Shaping an antibody Fv against a YpoC-like protein

The target was a YpoC-like domain-containing protein from Bacillaceae, possibly a single domain of it. Its sequence was: MSKPNSVEYQRYFAEWIQLKGHLVLSFKVKNDARNELMEQGINLLTVIIDNATGITPINFSDRITFIKQNKNNYTAFRQLDELFKEMKKKIAVMLILKK

The site lay on helices, taking in Y12, E15, Q18, L19 and H22, then a stretch from A33 to D50, and F60. It mixed acidic side chains and amides such as Q40 and N43 with hydrophobic residues such as L37, L44 and V47.

The binder was an antibody Fv, and it started as: VH: QVQLVQSGAEVKKPGSSVKVSCKASGGSSSYSAYSWVRQAPGQGLEWMGWIVPAFGKTNYAQKFQGRVIITADESSNTAYMELNSLKSEDTAVYYCAKTKPADVVLPAGGGQIILEIWGQGTMVTVSS VL: DIVLTQTPLSLPVSLGDQASISCRSSQSVRKVLGDSQLHWYLQKPGQSPKLLIYKASNRASGVPDRFSGSGSGTDFTLKISRVEAEDLGVYFCSQTNPSSLLTFGAGTKLELK

Predicted structure:
């Protein structure tokens, strides 16, 4: 019903930064939290996309499928981070244009 | 496989505080939330707040903001709920519960809270 | 705040009856990955609540297939195709919104006539 405003999007991306810090450590030591943290990151990205109607990363379906199937893989983590960067950029443009 | 064991029943006077513990056994994740839910006698369920231990982040229901403090100790796999300035209407069974694994469970960020595992409950009676 | 209104508050049944419990939300229930964040719990007499249905329609582990959940948006339904004695108790719906606030409906007591 209501869409997130600029403050809510900034909060979502700040949460990704916090989660990413835990992911970096988890992959460095290869602990059991990798899968859970990656799933949390995937779900956070999906919340962002669901609230940003009409904005998706390029080739999202193929990219997210790879990430979901490879949650213990550091390459998948890096690709997830790239998806967050793409969404942040697109949302920033959207918010400027909506002014 | 994960079990939540809560501290025992308490009888308290109005104006005092109570602190209930909830210990997880069986390898609980620090990245899932503990929620606290209470149930007054003969009444429904009332969510009080949650904590995600690894992030140290909490969120409290508006009704309890300023009176409730939820904390966690990762080294002992234990969460705590402290309720201050007790009144007779705070008489209830207090439950802890943990989320279903790994949907979005982030502080403030709009996680999913699916209360998969429940503790046995702790009766807190507030009487003069 | 989102308010969940359950109807009926009391549902007398005979064993073997079909039962239907409604949960209506004051605002559209949030979706995550296409899944409505609407869940059902059963509290049997003298016990802690237990997860029954999550994300509107998924049965939790060990829940018999006579339980089904459906709905989207503001209107959700829990159905029991053939009520058994072990199904008696209070059914609660719950939701989570973007601020991670969790609310419960007032409950529906399933009891024998």
């Amino acid at each position: 019903m209501s869409k997130p405003n600029s403050v809510e999007y900034q909060r979502y991306f700040a949460e990704w930064i916090q989660l990413k810090g835990h992911l970096v450590l988890s992959f460095k030591v290869k602990n059991d939290a990798r899968n859970e943290l990656m799933e949390q990151g995937i779900n956070l990205l999906t919340v962002i996309i669901d609230n940003a109607t009409g904005i998706t990363p390029i080739n999202f379906s193929d990219r997210i499928t790879f990430i979901k199937q490879n949650k213990n893989n550091y390459t998948a983590f890096r690709q997830l981070d790239e998806l967050f960067k793409e969404m942040k950029k697109k949302i920033a443009v959207m918010l400027i244009l909506k002014k | 496989q994960v079990q939540l064991v809560q501290s025992g029943a308490e009888v308290k006077k109005p104006g005092s505080s109570v602190k209930v513990s909830c210990k997880a056994s069986g390898g609980s994740s620090s990245y899932s939330a503990y929620s606290w839910v209470r149930q007054a006698p003969g009444q429904g369920l009332e969510w009080m707040g949650w904590i995600v231990p690894a992030f140290g982040k909490t969120n409290y229901a508006q009704k309890f903001q300023g009176r409730v403090i939820i904390t966690a100790d990762e080294s002992s796999n234990t969460a705590y709920m402290e309720l201050n300035s007790l009144k007779s209407e705070d008489t209830a069974v207090y439950y802890c519960a943990k989320t279903k694994p790994a949907d979005v469970v982030l502080p403030a960020g709009g996680g999913q809270i699916i209360l998969e595992i429940w503790g046995q409950g702790t009766m807190v009676t507030v009487s003069s | 705040d989102i308010v969940l209104t359950q109807t009926p508050l009391s549902l007398p049944v005979s064993l073997g009856d079909q039962a239907s419990i409604s949960c209506r939300s004051s605002q559209s229930v949030r979706k995550v990955l296409g899944d409505s964040q609407l869940h059902w719990y059963l509290q049997k007499p003298g016990q802690s609540p237990k997860l029954l249905i999550y994300k509107a329609s998924n049965r939790a582990s060990g829940v018999p297939d006579r339980f089904s959940g459906s709905g989207s948006g503001t209107d959700f339904t829990l159905k029991i195709s053939r009520v058994e004695a072990e199904d008696l108790g209070v059914y609660f719906c719950s939701q989570t919104n973007p601020s991670s606030l969790l609310t419960f409906g007032a409950g529906t007591k399933l009891e024998l006539k």

Binder residues carry H: or L: for the heavy or light chain and are numbered sequentially along each, while target residues have no prefix. Every complex was a predicted structure, and effects on binding were computed from those models, not measured.

In the starting model, H:S29 of CDR-H1 hydrogen-bonded to E36, while H:Y31 lay against H22, A33 and L37, with a hydrogen bond to H22 and a backbone one to Q40. H:F55 of CDR-H2 covered Q18, L19 and H22. CDR-H3 reached R11, E15, E39 and N43, and CDR-L1 met T46, V47 and D50.

The first mutant, H:A108S in CDR-H3, was predicted to bind worse than the start. The alanine had rested against R11, and a hydroxyl may have suited that small nonpolar contact less well, but the mutant could not be placed reliably enough to tell.

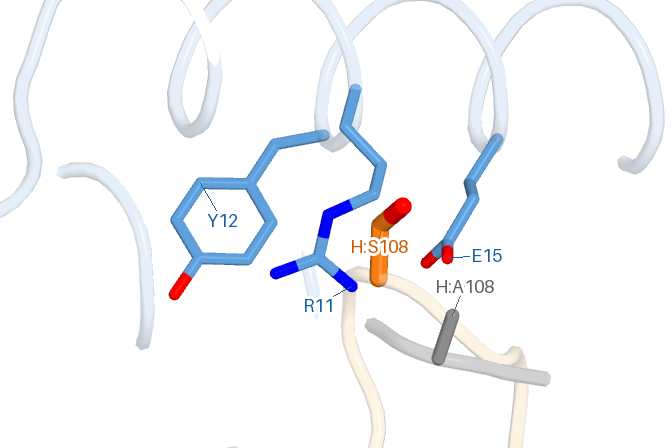
H:A108S laid onto the earlier pose near R11, Y12 and E15, with the old side chain gray, the new one orange and target residues blue. Only one of the repeated predictions is pictured each time, with dashes for its possible hydrogen bonds; only those that persist from model to model count as bonds in the text.

H:F55V, in CDR-H2, was expected to hurt binding, so the start remained the current lead. The mutant's pose was uncertain. A short, branched valine probably could not span Q18, L19 and H22 as the ring had.

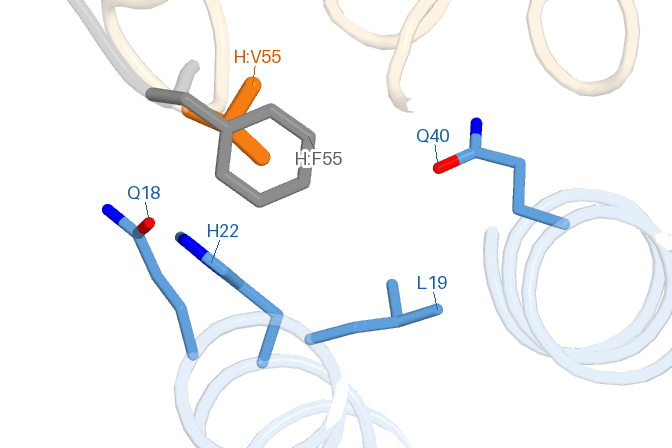
H:F55V beside Q18, L19, H22 and Q40.

With H:F55Y at the same position, the Fv was predicted to bind more tightly, and this mutant became the current lead. Tyrosine kept the ring's contacts with Q18, L19 and H22, added a backbone hydrogen bond to Q18, and both touched and hydrogen-bonded to Q40. The likely advantage was a hydroxyl that could reach the Q40 amide without giving up any aromatic surface.

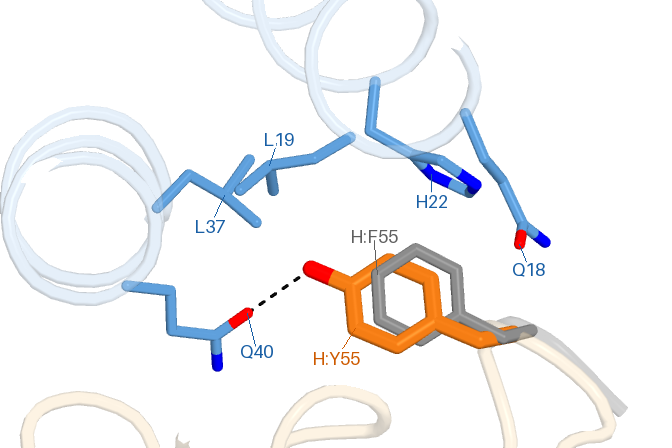
H:F55Y with Q18, L19, H22, L37 and Q40.

Combining H:V104P and H:L106F in CDR-H3 with L:L101P in CDR-L3 was predicted to make binding far worse. H:V104 had leaned on Q40 and H:L106 on E15, while L:L101 had no consistent contact. No dependable pose emerged. Proline restricts the backbone and removes its amide hydrogen, so either loop may have been distorted, though the phenylalanine could also have contributed.

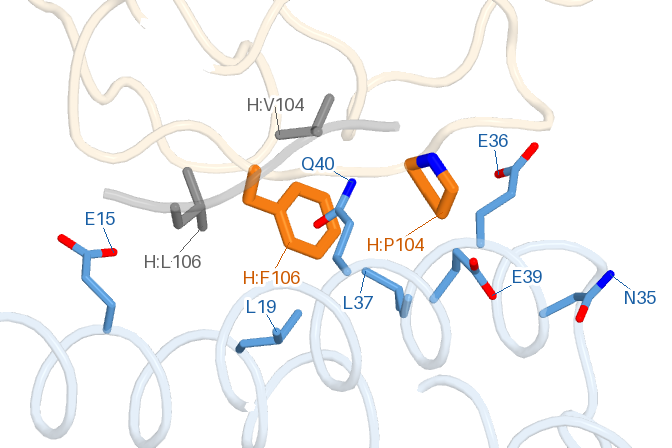
H:L106F and H:V104P laid onto the earlier pose near E15, L19, E36 and Q40.

The mutant carrying H:S32Q, H:A102G and L:K31R was predicted to bind better, and all three substitutions were carried forward. H:Q32 grazed E36, where serine had made no steady contact. H:G102 gave up the alanine's contact with E39, kept the backbone hydrogen bond to N43 and formed a main-chain to main-chain bond with Q40. In CDR-L1, L:R31 lay against T46 and D50, whereas lysine had only brushed D50.

CDR-H3 also resettled. The backbone bond to Q40 from H:P101 gave way to one from H:D103, H:V104 replaced H:V105 against N43, H:L106 reached V47, and H:P107 left E15. Glycine may have let the loop sit closer to the helix, but its share of the gain was not isolated.

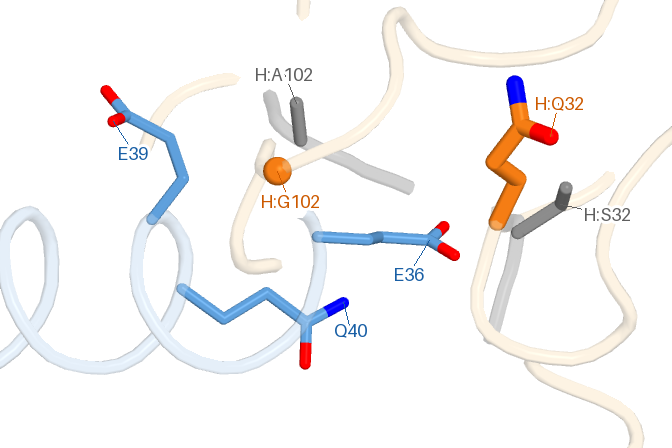
H:A102G and H:S32Q next to E36, E39 and Q40.

H:V104I together with L:S36D was expected to help, and the pair joined the current lead. Valine had touched N43, while isoleucine lay across Q40, N43 and L44. Neither L:S36 nor L:D36 made a lasting contact with the target. Better filling of the helix surface by the extra carbon was the simplest reading, although an indirect effect of the aspartate remained possible.

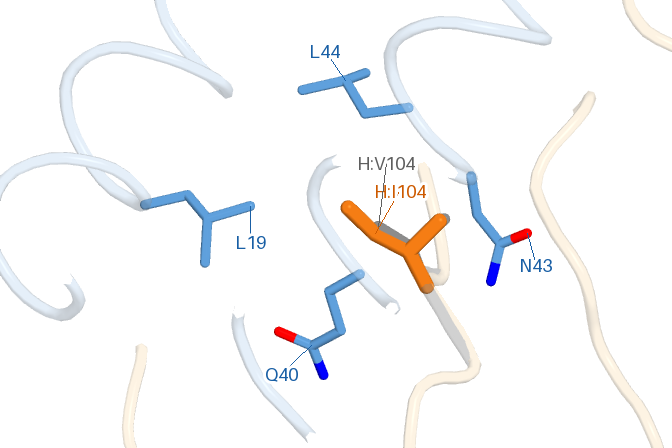
H:V104I among L19, Q40, N43 and L44.

H:Y55F, H:K57T and H:L106F gave a mutant predicted to bind more weakly than the current lead. H:F55 stayed on Q18 and H22 but lost Q40 and its hydrogen bond. H:K57, in CDR-H2, had formed a salt bridge with E15 and a hydrogen bond to Q18, and the short, neutral threonine made neither. H:F106 met E15, L44 and V47 as leucine had, while L:P98 came off D50. The missing polar interactions seemed the likeliest cost.

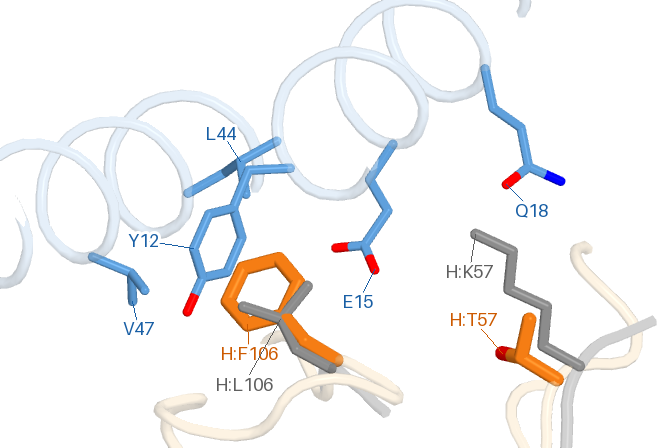
H:L106F and H:K57T with Y12, E15, Q18, L44 and V47.

H:Q112L, in CDR-H3, left predicted binding essentially unchanged and was not kept. Leucine retained the glutamine's contact with N43 and added V47. Elsewhere H:P107 met E15, L:P98 met V47 and L:R31 hydrogen-bonded to T46, but H:Y55 left Q18, H:L106 left E15 and H:G102 lost its bond to Q40. The gains and losses may simply have cancelled.

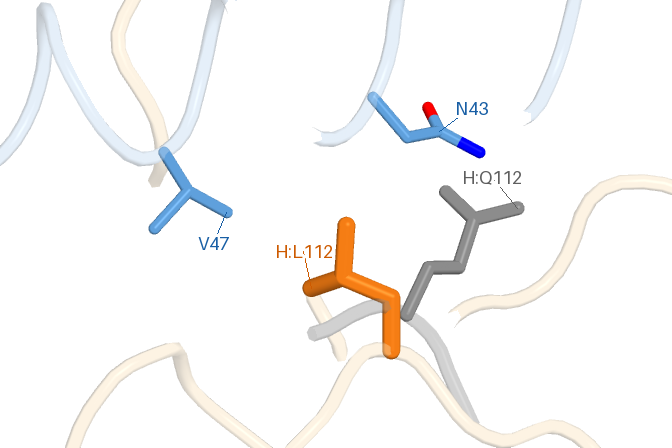
H:Q112L beside N43 and V47.

Much weaker binding was predicted for H:P101Y, in the same loop. Proline had sat against E36. Tyrosine touched both N35 and E36 and hydrogen-bonded to the E36 backbone, while H:Y55 lost Q18. These contacts did not explain so large a drop, and perhaps the proline's rigidity had been holding the loop in shape.

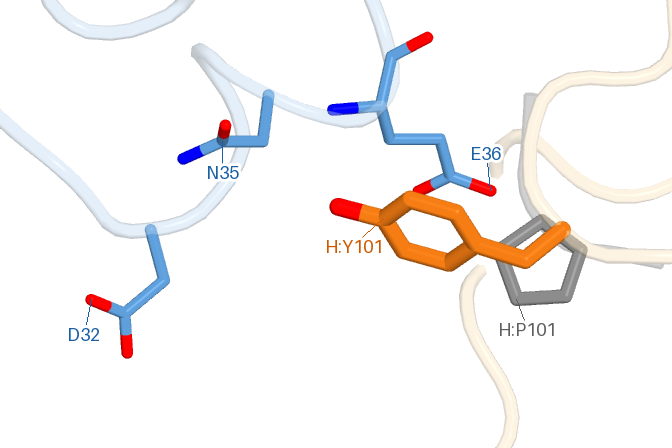
H:P101Y near D32, N35 and E36.

Next door, H:G102N was expected to hurt badly. The glycine backbone had hydrogen-bonded to Q40 and N43, and with asparagine the model found no trustworthy placement. Where the main chain approached the helix so closely, there was probably little room for a side chain of that size.

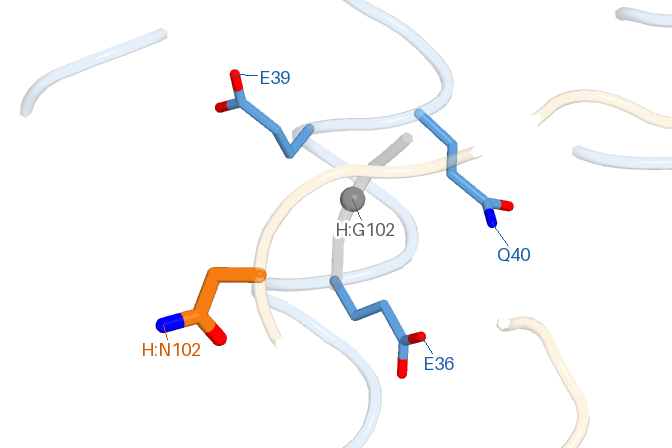
H:G102N laid onto the earlier pose beside E36, E39 and Q40.

A mutant with H:S29V, H:Y31M and H:L106Y was predicted to bind far worse. Its pose was unreliable, leaving only the old contacts to reason from. Valine lacked the hydroxyl that H:S29 had offered E36, methionine could not copy the ring or the hydrogen bond of H:Y31 at H22, and tyrosine put a larger, more polar group where H:L106 had met E15, L44 and V47. Any of these could have mattered.

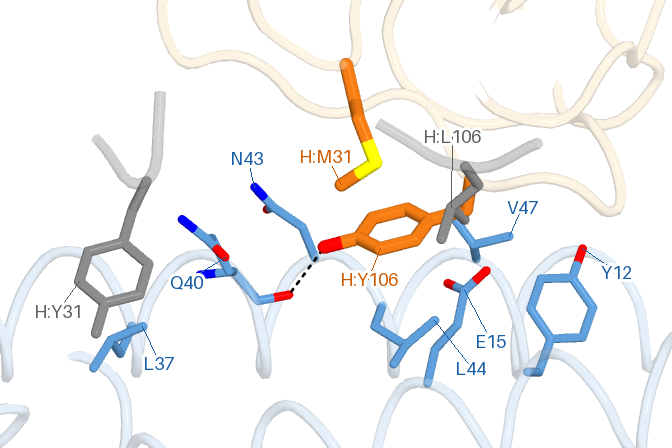
H:L106Y and H:Y31M with Y12, E15, L37, Q40, L44 and V47.

H:Y55F, H:I104E and H:L106M together were expected to hurt severely. H:F55 rested on Q18, L19 and H22 without bonding to Q40. H:E104 kept Q40 but lost N43 and L44, and H:M106 lay on L19 and Q40 instead of E15, L44 and V47. H:P101 also left E36, and H:G102 lost its backbone bonds to Q40 and N43. A carboxylate plausibly fitted poorly beside L44 on an already acidic surface, though it was not tested alone.

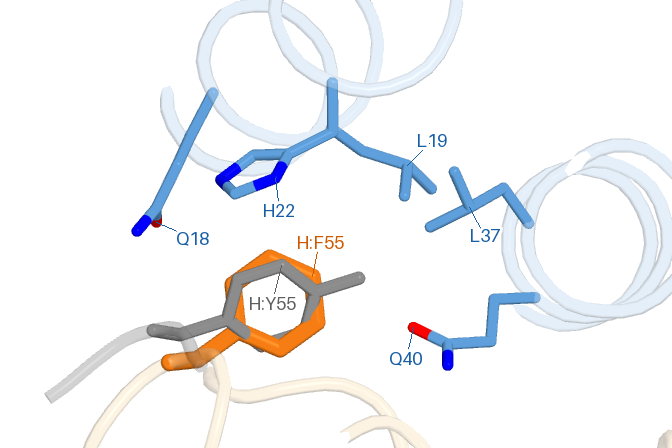
H:Y55F beside Q18, L19, H22, L37 and Q40.

Pairing H:A54G in CDR-H2 with H:L106F gave far weaker predicted binding. H:A54 had only skimmed H22, H:L106 had rested on E15, L44 and V47, and the mutant could not be positioned with confidence. Glycine may have loosened the loop bearing H:Y55, or the bulkier ring may have disturbed CDR-H3, but the contacts did not settle it.

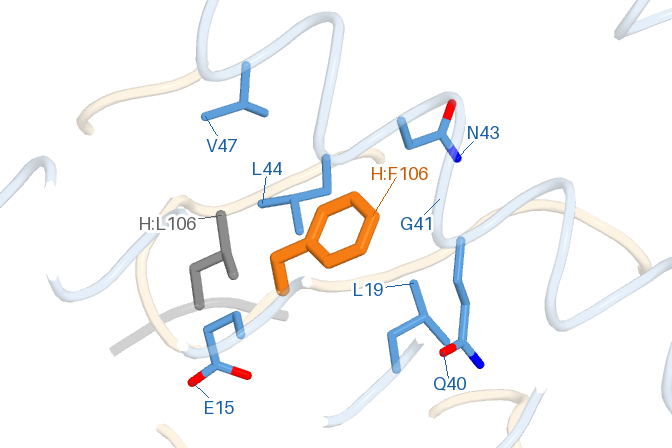
H:L106F among E15, L19, Q40, N43, L44 and V47.

With H:L106F, L:R31H and L:V32Y, the Fv was predicted to bind much worse, and its pose shifted. Histidine lost the arginine's salt bridge to D50 and found no steady partner. L:V32 had lain against T46, I49, D50 and F60 with a backbone bond to D50, whereas L:Y32 lay against E8, R11 and Y12 with a backbone bond to Y12. H:F106 kept E15 and L44 but not V47. H:G102 gained a backbone bond to E36, while H:S29 and H:P101 lost that residue and H:Y55 lost Q18. This suggested that the hold of CDR-L1 around D50 helped to orient the whole Fv.

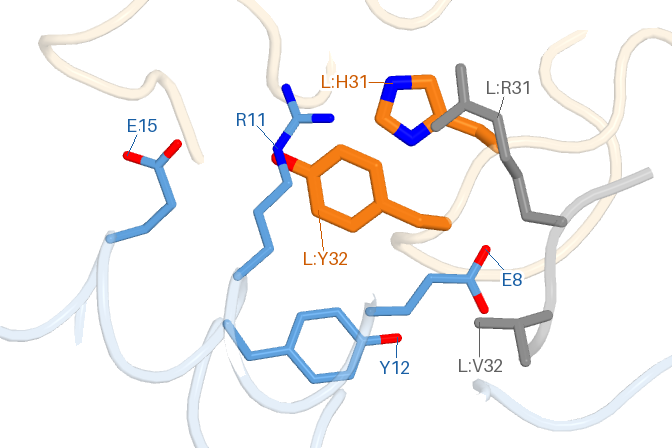
L:V32Y and L:R31H near E8, R11, Y12 and E15, with the old binder laid onto the new pose.

H:K57T, combined with the reversions H:G102A and H:I104V, was expected to hurt greatly. Threonine again gave up E15 and Q18. H:A102 regained E39 and kept its bond to N43 but not to Q40, and H:V104 scarcely reached Q40. H:A108 picked up R11, but H:D103 lost its bond to Q40, H:Q112 left N43 and L:P98 left D50. CDR-H2 and CDR-H3 both appeared to have loosened their grip.

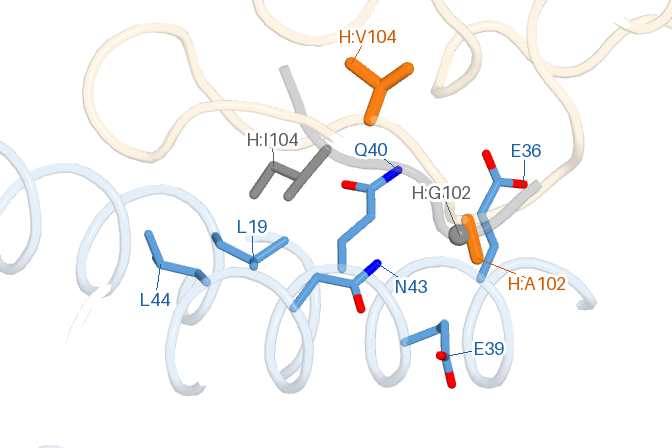
H:G102A and H:I104V with E36, E39, Q40, N43 and L44.

H:Q112L returned alongside H:I114T and L:T96S, and this mutant, predicted to bind more tightly, became the current lead. Leucine again added V47 to the contact with N43. As before, H:P107 gained E15 and L:P98 gained V47, while H:Y55 left Q18, H:L106 left E15 and H:G102 lost its bond to Q40. The other two positions, in CDR-H3 and CDR-L3, had no stable target contact before or after. Since H:Q112L alone had been neutral, one or both probably contributed indirectly, in a way the contacts did not reveal.

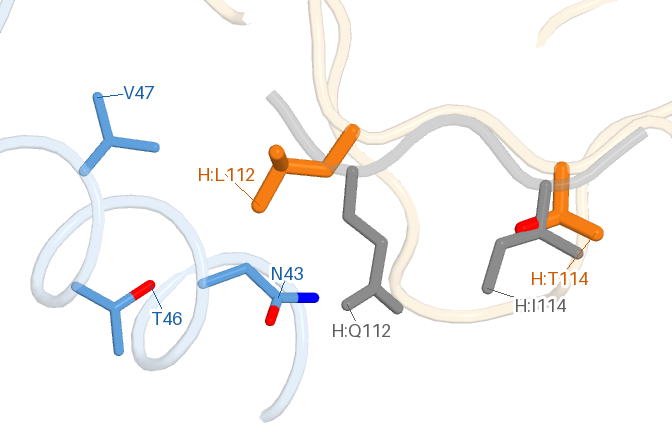
H:Q112L and H:I114T with N43, T46 and V47.

Weaker binding was predicted for H:Q32Y with H:Y55F. H:Y32 only grazed E36, as glutamine had. H:F55 touched Q18 as well as H22 but lost the hydrogen bond to Q40. H:D103 lost its bond to Q40 too, although L:R31 gained one to the T46 backbone. Given the earlier result for H:F55Y alone, the missing hydroxyl was the likelier cause.

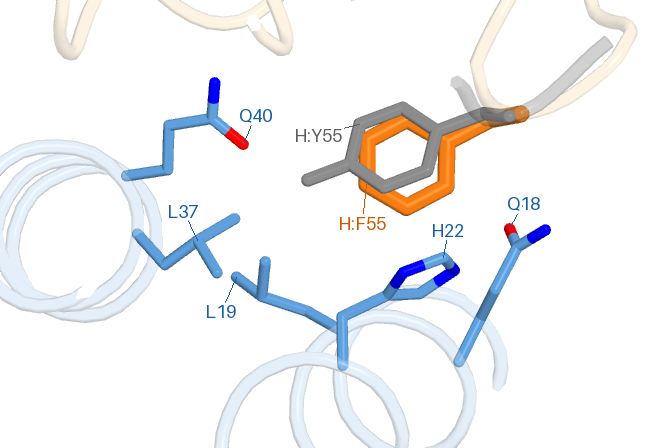
H:Y55F with Q18, L19, H22, L37 and Q40.

H:I104T was expected to hurt and was not kept. Threonine hydrogen-bonded to the Q40 backbone but gave up the isoleucine's packing across Q40, N43 and L44, while L:L33 picked up I64. The new bond apparently did not repay the loss of nonpolar surface.

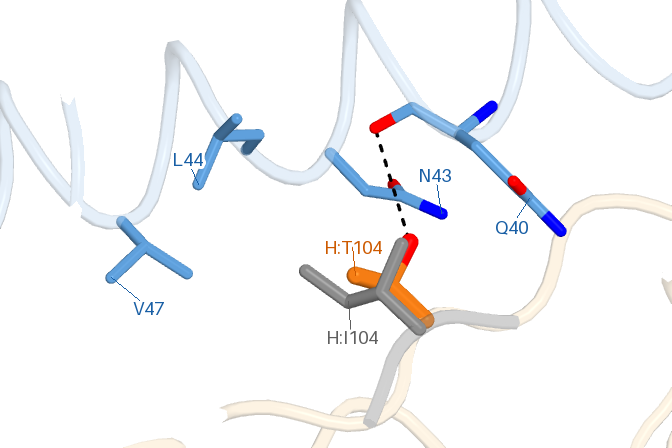
H:I104T beside Q40, N43, L44 and V47.

The best design overall carried H:S32Q, H:F55Y, H:A102G, H:V104I, H:Q112L, H:I114T, L:K31R, L:S36D and L:T96S. It was predicted to bind far better than the start, with a confidently modelled interface, and its sequence was: VH: QVQLVQSGAEVKKPGSSVKVSCKASGGSSSYQAYSWVRQAPGQGLEWMGWIVPAYGKTNYAQKFQGRVIITADESSNTAYMELNSLKSEDTAVYYCAKTKPGDIVLPAGGGLITLEIWGQGTMVTVSS VL: DIVLTQTPLSLPVSLGDQASISCRSSQSVRRVLGDDQLHWYLQKPGQSPKLLIYKASNRASGVPDRFSGSGSGTDFTLKISRVEAEDLGVYFCSQSNPSSLLTFGAGTKLELK

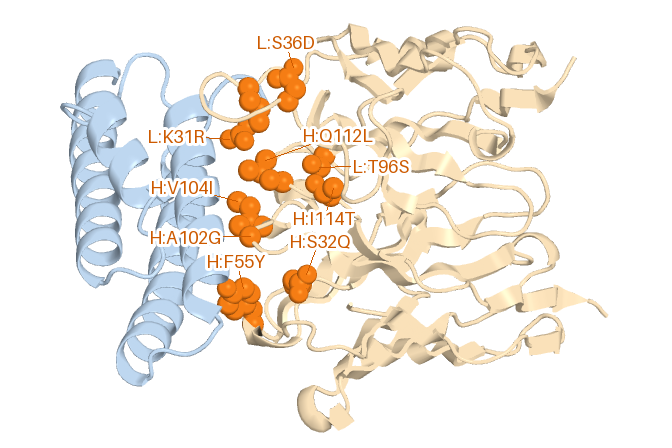
The whole final complex, with the target pale blue, the binder pale orange and the side chains that differ from the start as orange spheres.

Taken together, the predictions favored a CDR-H3 lying close along the helix at Q40 and N43. That meant proline at H:101, glycine at H:102, backbone hydrogen bonds from H:G102 and H:D103, and a nonpolar isoleucine at H:104 reaching L44. H:L106, H:L112 and L:P98 gathered around V47. On one flank the models favored tyrosine at H:55, with its ring on H22 and a hydrogen bond to Q40, supported by H:Y31 on H22, A33 and L37 and by H:S29 at E36. They also favored long basic side chains opposite the acids, H:K57 at E15 and L:R31 at D50, with aliphatic L:V32 and L:L33 next to the latter, though none of these was tested alone.

The single substitutions argued against a small side chain or a ring without its hydroxyl at H:55, tyrosine at H:101, added bulk at H:102, and polar replacements at H:104 or H:108. Every mutant that replaced H:L106 was also predicted to bind worse, but always in company with other substitutions, so leucine there was the safer choice without being a demonstrated requirement.